Designing a minibinder against a TerB family tellurite resistance protein from a Myxococcales bacterium

Target sequence: MTLDDLEPHERLAFAGLVRTMVRADGVLTAAESAALSTLAREVGSLRFWRCMTEAQQALPDMEDLSDAARNVSRPPVQQWIYEVLVGMAAADGNMGEAEGRLLDWLRALWGL

Starting binder: HSEEEEEEEEEYEEKLEDIAQELYSLIWEVIEAGDSEKANELIDVFEEYEEEGSDVEDLLREVTKIVKGFKNNENVQKAVKALKKVLDKYAQ

The predicted pose of the binder on its target:
């Protein structure tokens, strides 16, 4: 799945969730940087980074992120985003507590 | 394509991948510094570099102008140094 497969509001939620996952441990690790670069190339290269800038501006806190995630209503998109985030969280071989909580929250939100 | 043309294309793609890796890290750090306008400028400069095939010295010059205000941001400076190292490798 690429960014062209997503609606604009789904792209915003996707970028916001990826950004939140990477921020969960506070410092970008080499493994996370590589995983983020691979994801960017797979979904849309520089267009992915433009979505990330929009998410930084539009979704400054968890309330905004939660609202954006609730607007993702298509089950195939929900499942794909969830799987991408699992892959990001597993990039350094160990899932942090904050990363696990984010995934648990999202799974409950979308009924996955 | 001849074997020489295929080999040259692979080398060029490796160069772009090396540069993109470090530039993406820089874009991330500028986003996290809270400056989406400068992050978008970095995106624009790299997009232009990819399209026009300008040399790495032009790319480095434009990036340096964009990130000039981040001298006190350690994460941005680390990413700039890593990018400069890669660009210096290809500056011929």
């Amino acid at each position: 799945m690429t960014l062209d497969d997503l609606e604009p509001h789904e792209r915003l939620a996707f970028a916001g969730l990826v950004r939140t996952m990477v921020r969960a441990d506070g410092v970008l690790t080499a493994a996370e940087s590589a995983a983020l670069s691979t994801l960017a190339r797979e979904v849309g290269s520089l267009r992915f980074w433009r979505c990330m800038t929009e998410a930084q501006q539009a979704l400054p806190d968890m309330e905004d992120l939660s609202d954006a995630a609730r607007n993702v209503s298509r089950p195939p998109v929900q499942q794909w985003i969830y799987e991408v985030l699992v892959g990001m969280a597993a990039a350094d071989g160990n899932m942090g507590e904050a990363e696990g909580r984010l995934l648990d929250w999202l799974r409950a939100l979308w009924g996955l | 394509h001849s074997e020489e043309e295929e080999e040259e294309e692979e080398e060029y793609e490796e160069k772009l991948e090396d540069i993109a890796q470090e530039l993406y890290s820089l874009i991330w750090e500028v986003i996290e510094a809270g400056d989406s306008e400068k992050a978008n400028e970095l995106i624009d400069v790299f997009e232009e570099y990819e399209e026009e095939g300008s040399d790495v010295e032009d790319l480095l010059r434009e990036v340096t102008k964009i990130v000039k205000g981040f001298k006190n941001n350690e994460n941005v400076q680390k990413a700039v140094k890593a990018l400069k190292k890669v660009l210096d490798k290809y500056a011929q």

All structures and binding effects described here come from computation, and none has been measured.

1. Swapping E to S at position 32 yields a binder that, compared to the starting design, is predicted to grip the target far less firmly. The binder's E32, on helix 1, forms salt bridges with target R19 and R23 and rests against R23. With serine, the complex cannot be placed reliably. A short, neutral side chain presumably cannot satisfy these arginines, and the starting design remains the running best.

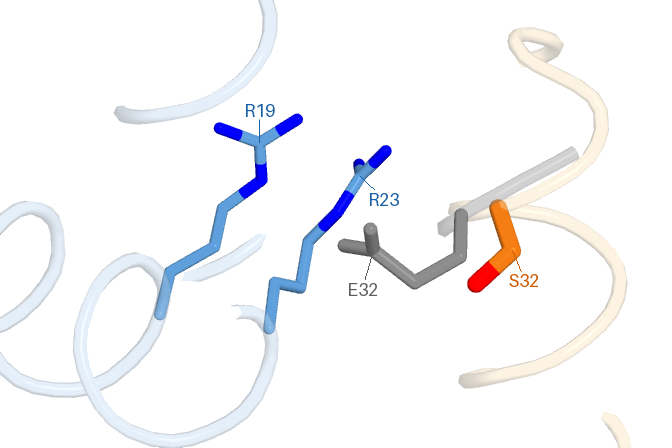
E to S at position 32 beside target R19 and R23, with the old side chain gray, the new one orange and target residues blue. Dashes in these pictures mark polar contacts in a single prediction; a bond that most other predictions lack is treated as absent in the text.

2. For Y to D at position 24, the predicted outcome is a gain of affinity. The helix 1 tyrosine lies against target S37, A40 and W49. Aspartate gives up A40 but stays against S37 and W49 and hydrogen bonds to them, suggesting that this site suits a compact polar group. The gain comes even though binder S36 loses hydrogen bonds to target Q56 and the T53 backbone, and binder N40 loses its bond to T53. This mutant becomes the running best.

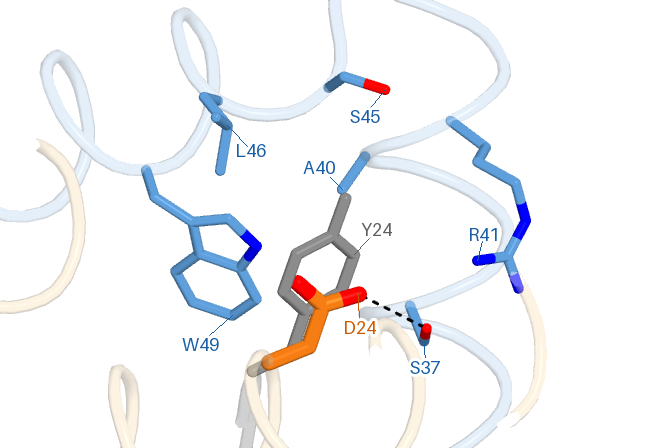
Y to D at position 24, with target S37, A40, W49 and their neighbors.

3. If we introduce G to I at position 34, we see essentially steady predicted binding. The glycine, in a binder loop, only grazes target Q56, whereas isoleucine settles against it. An added contact need not add affinity, perhaps because covering a polar side chain at the edge of the site is worth little. We keep the glycine.

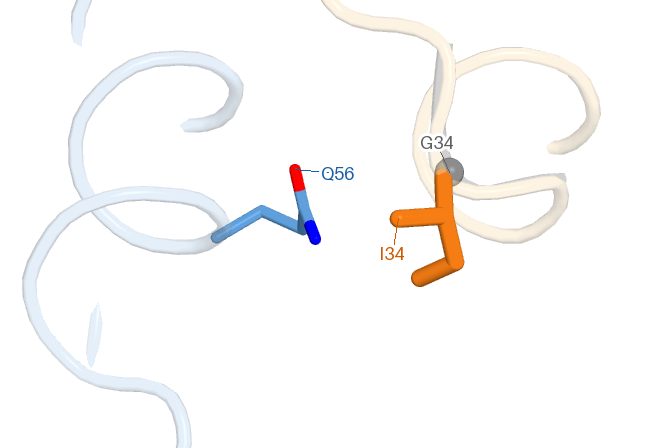
G to I at position 34, next to target Q56.

4. The mutant with W to E at position 28 shows a large loss in predicted affinity. From helix 1, the tryptophan reaches across target R19, V22, R23, L28, L36, W49 and M52. Glutamate retains only L28, L36 and W49. The likely cost is twofold: a broad hydrophobic contact shrinks, and a charge sits among nonpolar side chains that cannot replace the water it sheds. Tryptophan stays.

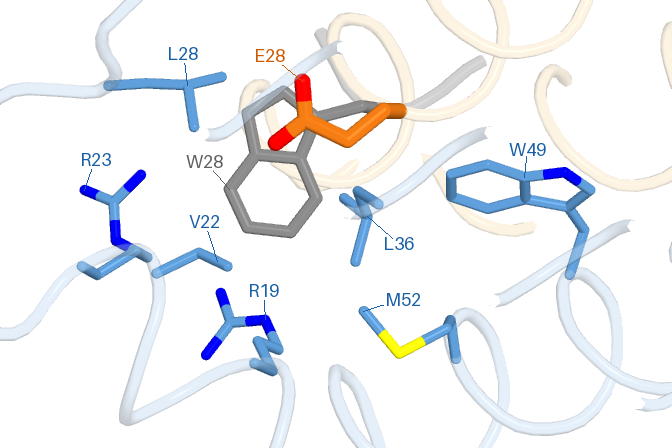
W to E at position 28, among target R19, V22, R23, L28, L36, W49 and M52.

5. Evaluated against the target, D to N at position 24 gives no real change in predicted affinity. Asparagine keeps the aspartate's hydrogen bonds and packing with target S37 and W49. Elsewhere, binder Q21 meets target A34, while binder F46 leaves target L46. We can infer that size and hydrogen bonding matter more here than negative charge. The running best keeps D24.

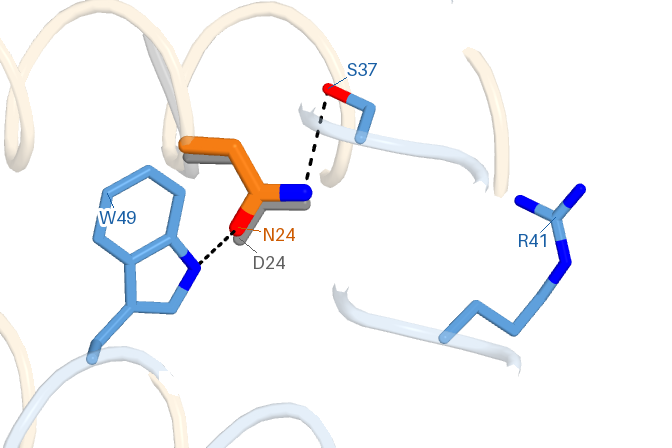
D to N at position 24, with target S37, R41 and W49.

6. Applied to the running best, I to F at position 31 yields a much looser binder in the prediction. The helix 1 isoleucine nestles against target W49, M52, T53 and Q56. Phenylalanine loses W49, reaches R19 and makes a backbone hydrogen bond to Q56, while binder S36 and N40 regain bonds to target Q56 and T53. These additions do not compensate, possibly because the rigid ring fits poorly where the branched chain sat. We keep isoleucine.

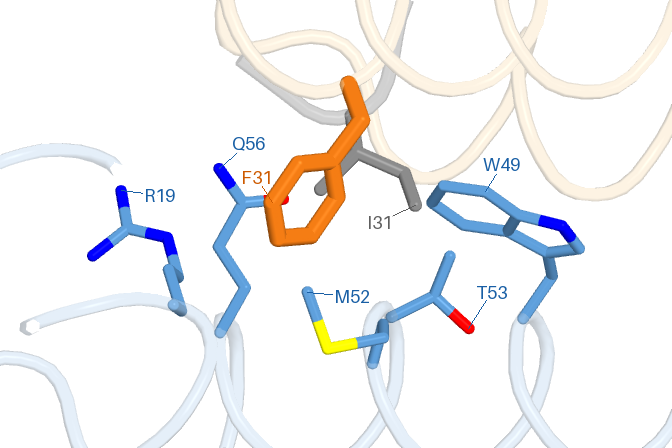
I to F at position 31, with target R19, W49, M52, T53 and Q56.

7. Swapping I to Y at position 43 yields a binder expected to hold the target far less firmly than the running best. This isoleucine, on helix 2, fits against target L46, W49 and R50. The tyrosine mutant has no dependable modelled arrangement, so we cannot read its contacts. A plausible inference is that the patch needs isoleucine's compact, nonpolar shape, and the swap is dropped.

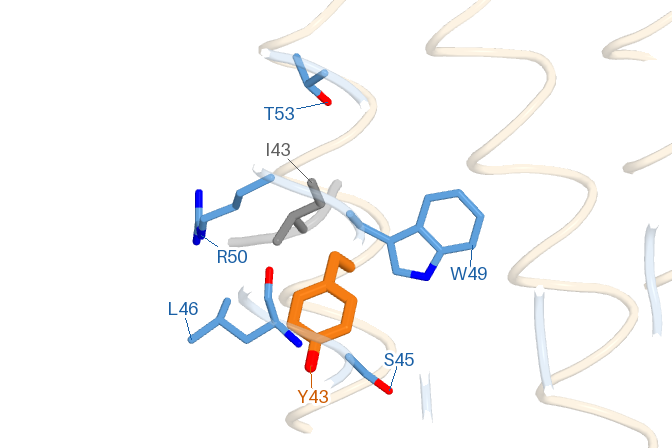
I to Y at position 43, near target L46, W49 and R50.

8. For N to P at position 40, the predicted outcome is about the same affinity. In the running best, this helix 2 asparagine only brushes target R50 and T53. Proline rests against T53, and binder Q21 picks up target A34. Proline often disrupts helices, so any strain may be small here or offset by the new packing. Asparagine is retained.

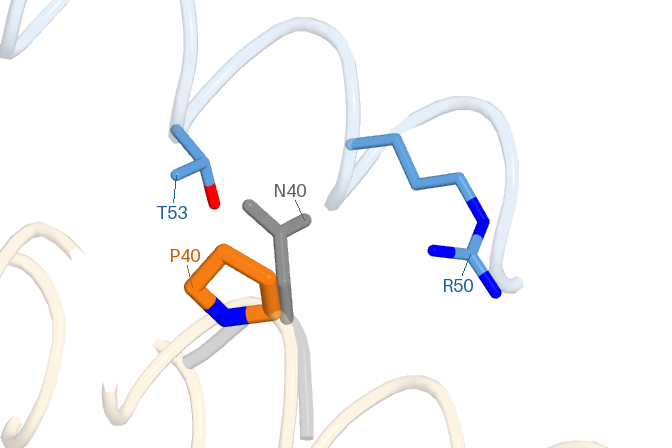
N to P at position 40, beside target R50 and T53.

9. If we introduce E to G at position 32, the prediction is much looser binding. The salt bridges to target R19 and R23 vanish, leaving only a glancing contact with R23. Binder I31 also loses target M52, although binder N40 gains packing and a hydrogen bond with target T53. As with serine, the missing carboxylate is the likely cause, and glycine may also weaken the helix. E32 stays.

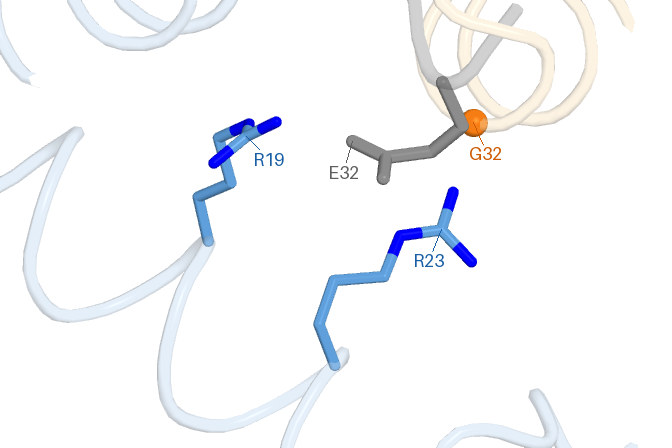
E to G at position 32, with target R19 and R23.

10. The mutant with S to Y at position 36 shows a loss in predicted affinity. The helix 2 serine sits against target Q57, and tyrosine extends that contact to T53 and Q56. The contacts alone do not explain the loss, though a bulky ring may crowd this polar stretch of the target. We keep the serine.

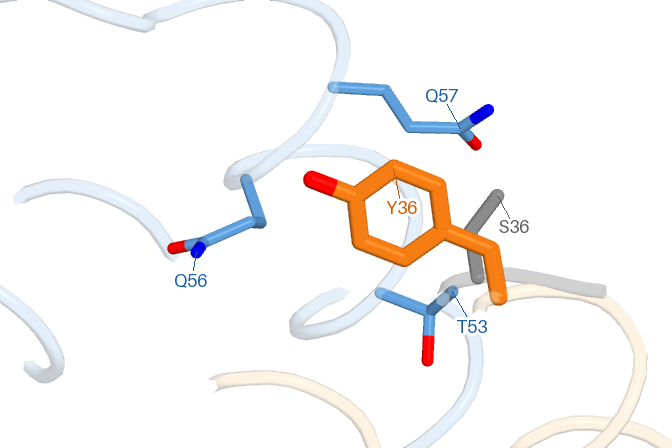
S to Y at position 36, with target T53, Q56 and Q57.

11. Evaluated against the target, E to L at position 32 gives a drop in predicted affinity. Leucine still leans on target R23 but cannot form salt bridges. Binder I31 loses its packing with target M52 and Q56, while hydrogen bonds appear from the I31 backbone and binder S36 to Q56, and from binder N40 to target T53. The penalty is milder than with serine or glycine, perhaps because the R23 packing survives. The swap is not kept.

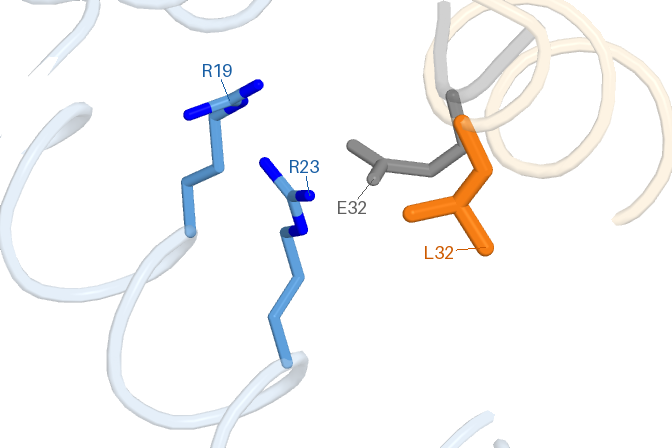
L replacing E at position 32, beside target R19 and R23.

12. Applied to the running best, D to T at position 44 yields a binder predicted to be roughly equivalent. The helix 2 aspartate forms a salt bridge with target R50, and threonine replaces it with a hydrogen bond. A neutral polar partner seems sufficient, possibly because binder E47 also offers R50 a negative charge. Salt bridges therefore appear to differ in value, as comparison with position 32 shows. We keep D44.

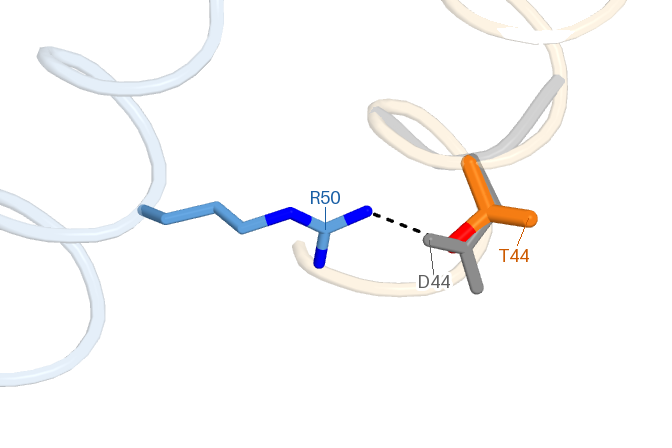
D to T at position 44, next to target R50.

13. Swapping E to I at position 32 yields a binder with a weaker predicted grip than the running best. Like leucine, isoleucine preserves packing with target R23 and forfeits the salt bridges. Binder I31 loses target M52, and new bonds from binder S36 and N40 to target Q56 and T53 do not make up the difference. Nonpolar bulk apparently replaces only part of what glutamate supplies, so E32 remains.

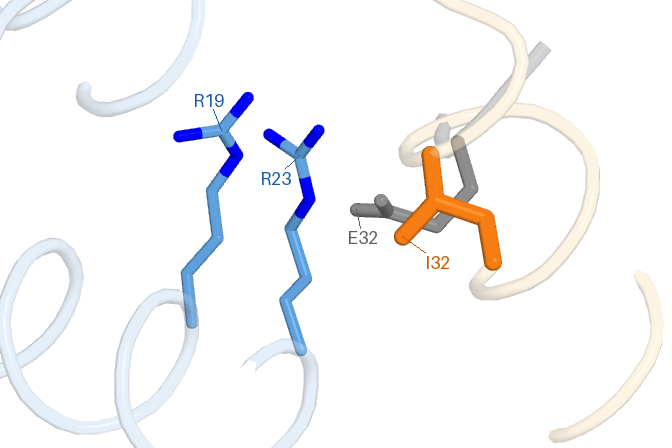
E to I at position 32, with target R19 and R23.

14. For F to W at position 46, the predicted outcome is little change in affinity. Either aromatic side chain on binder helix 2 lies against target L46. The larger ring finds no new partner, which suggests that it fits but has nothing more to cover. The running best keeps phenylalanine.

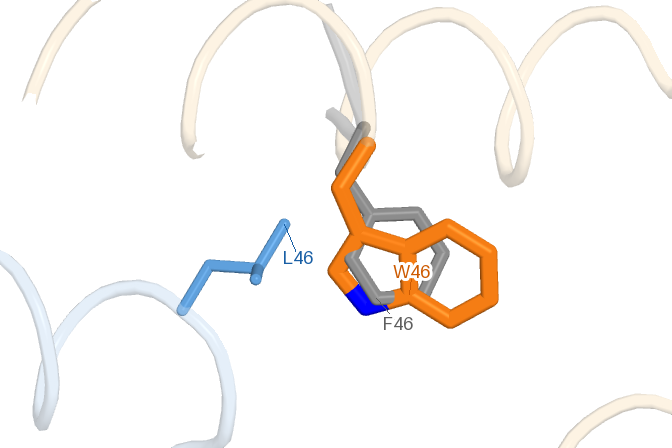
F to W at position 46, against target L46.

15. If we introduce I to E at position 43, we expect far looser binding. Glutamate stays against target L46 and W49 and hydrogen bonds to the L46 backbone, but loses isoleucine's packing with R50. The interface shifts around it: binder I31 leaves target M52, and binder F46 and E47 leave target L46, while binder Q21, S36 and N40 gain packing with target A34, T53 and R50, respectively. A charged group probably suits this largely nonpolar spot poorly, even with an arginine nearby. Isoleucine stays.

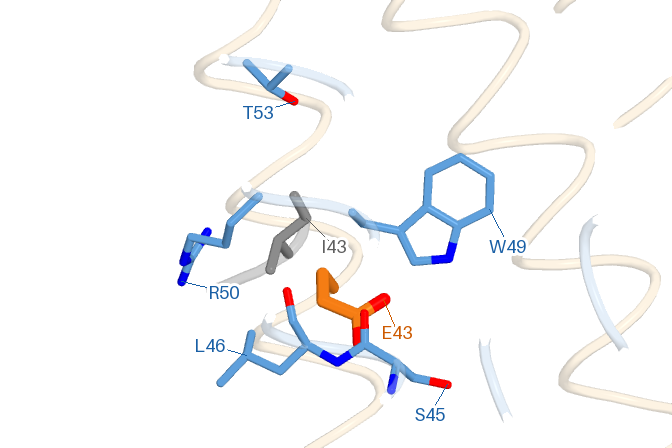
I to E at position 43, with target L46, W49 and R50.

16. The mutant with E to K at position 74 shows a gain in predicted affinity. This position is on binder helix 4, and neither side chain makes lasting contact with the target, so contacts do not explain the result. Reversing a charge on a very acidic binder might help its fold or its long-range electrostatics, but that is conjecture. This mutant becomes the running best, carrying D24 and K74.

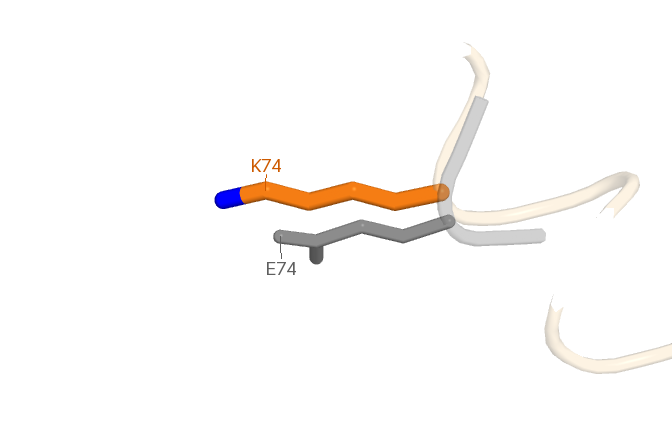
E to K at position 74, with no target residue close enough to be drawn.

17. Evaluated against the target, A to Q at position 39 gives a large loss in predicted affinity. The helix 2 alanine scarcely reaches target T53, while glutamine presses against it. The added contact does not itself account for the loss, but the longer side chain may lack room where binder and target approach closely. We keep alanine.

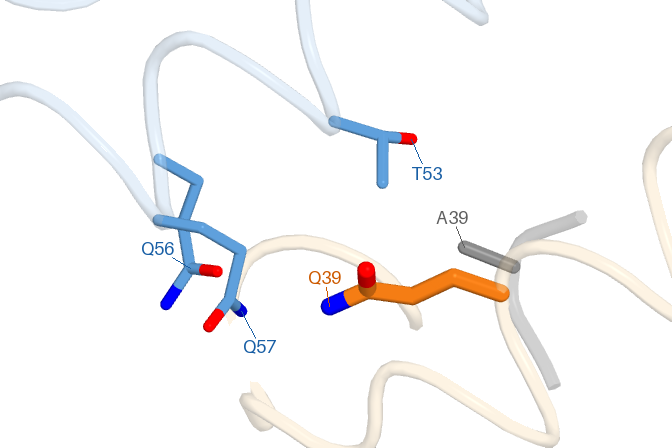
A to Q at position 39, near target T53, Q56 and Q57.

18. Applied to the running best, I to V at position 31 yields a binder of similar predicted affinity. Valine keeps target T53 and Q56 but falls short of W49 and M52, and the backbone of binder G34 gains a hydrogen bond to target Q57. Taken with the phenylalanine mutant, this suggests that the site accepts a smaller branched chain more readily than a large ring. I31 is retained.

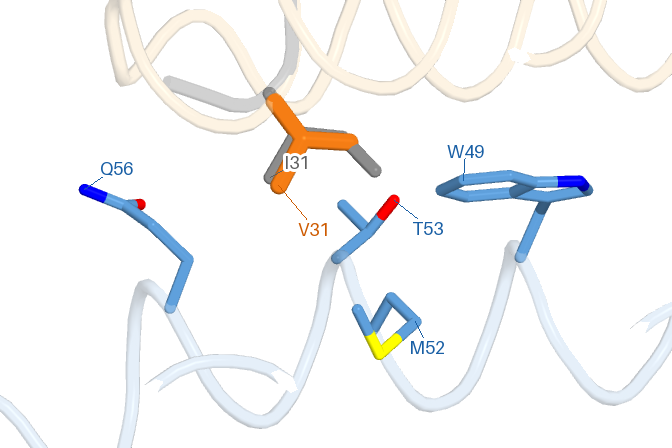
I to V at position 31, with target W49, M52, T53 and Q56.

19. Swapping I to M at position 43 yields a binder predicted to grip the target far less firmly than the running best. Here isoleucine rests on target W49 and R50, whereas methionine holds no persistent target contact, and binder N40 loses a hydrogen bond to R50. Methionine is also nonpolar, so hydrophobicity alone seems insufficient. Together with tyrosine and glutamate, it points to a need for isoleucine's branched shape, and the swap is dropped.

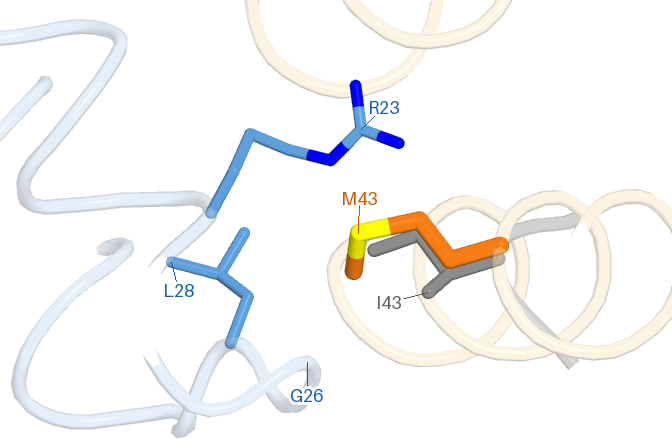
I to M at position 43, with the old binder laid onto the new pose and target R23, G26 and L28 drawn.

The best design overall carries Y to D at position 24 and E to K at position 74. It is predicted to bind far better than the starting design, and its interface is modelled with confidence.

Final binder: HSEEEEEEEEEYEEKLEDIAQELDSLIWEVIEAGDSEKANELIDVFEEYEEEGSDVEDLLREVTKIVKGFKNNKNVQKAVKALKKVLDKYAQ

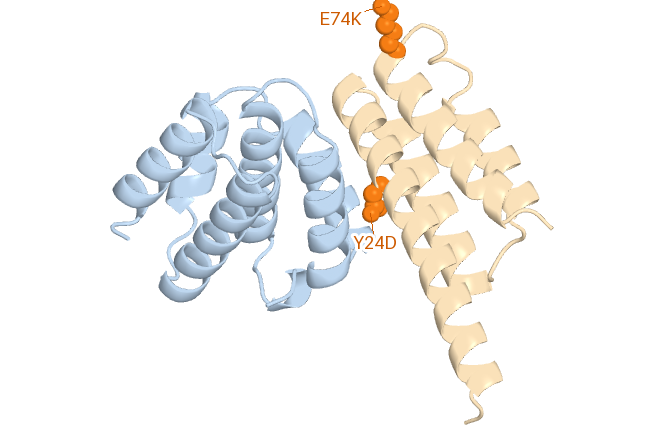
The whole final complex, with the target pale blue, the binder pale orange and the side chains that differ from the start as orange spheres.

The predictions favor a binder that presents helices 1 and 2 to the mostly helical target surface around W49. On binder helix 1, they favor a large aromatic W28 over the target patch that includes V22, L28, L36, W49 and M52, and an acidic E32 paired with target R19 and R23. Position 24 does best with a small hydrogen-bonding side chain, D or N, facing target S37 and W49, and position 31 with a modest branched one, I or V. On helix 2, they favor isoleucine at 43 against target W49 and R50, and small residues at 36 and 39.

Binder positions 34, 40, 44 and 46 tolerate the swaps tried without a predicted benefit, and lysine is favored at 74 for reasons the interface does not reveal. The predictions argue against removing the charge at 32, putting a negative charge at 28 or 43, otherwise reshaping 43, and adding bulk at 31, 36 or 39, even when that bulk makes new contacts.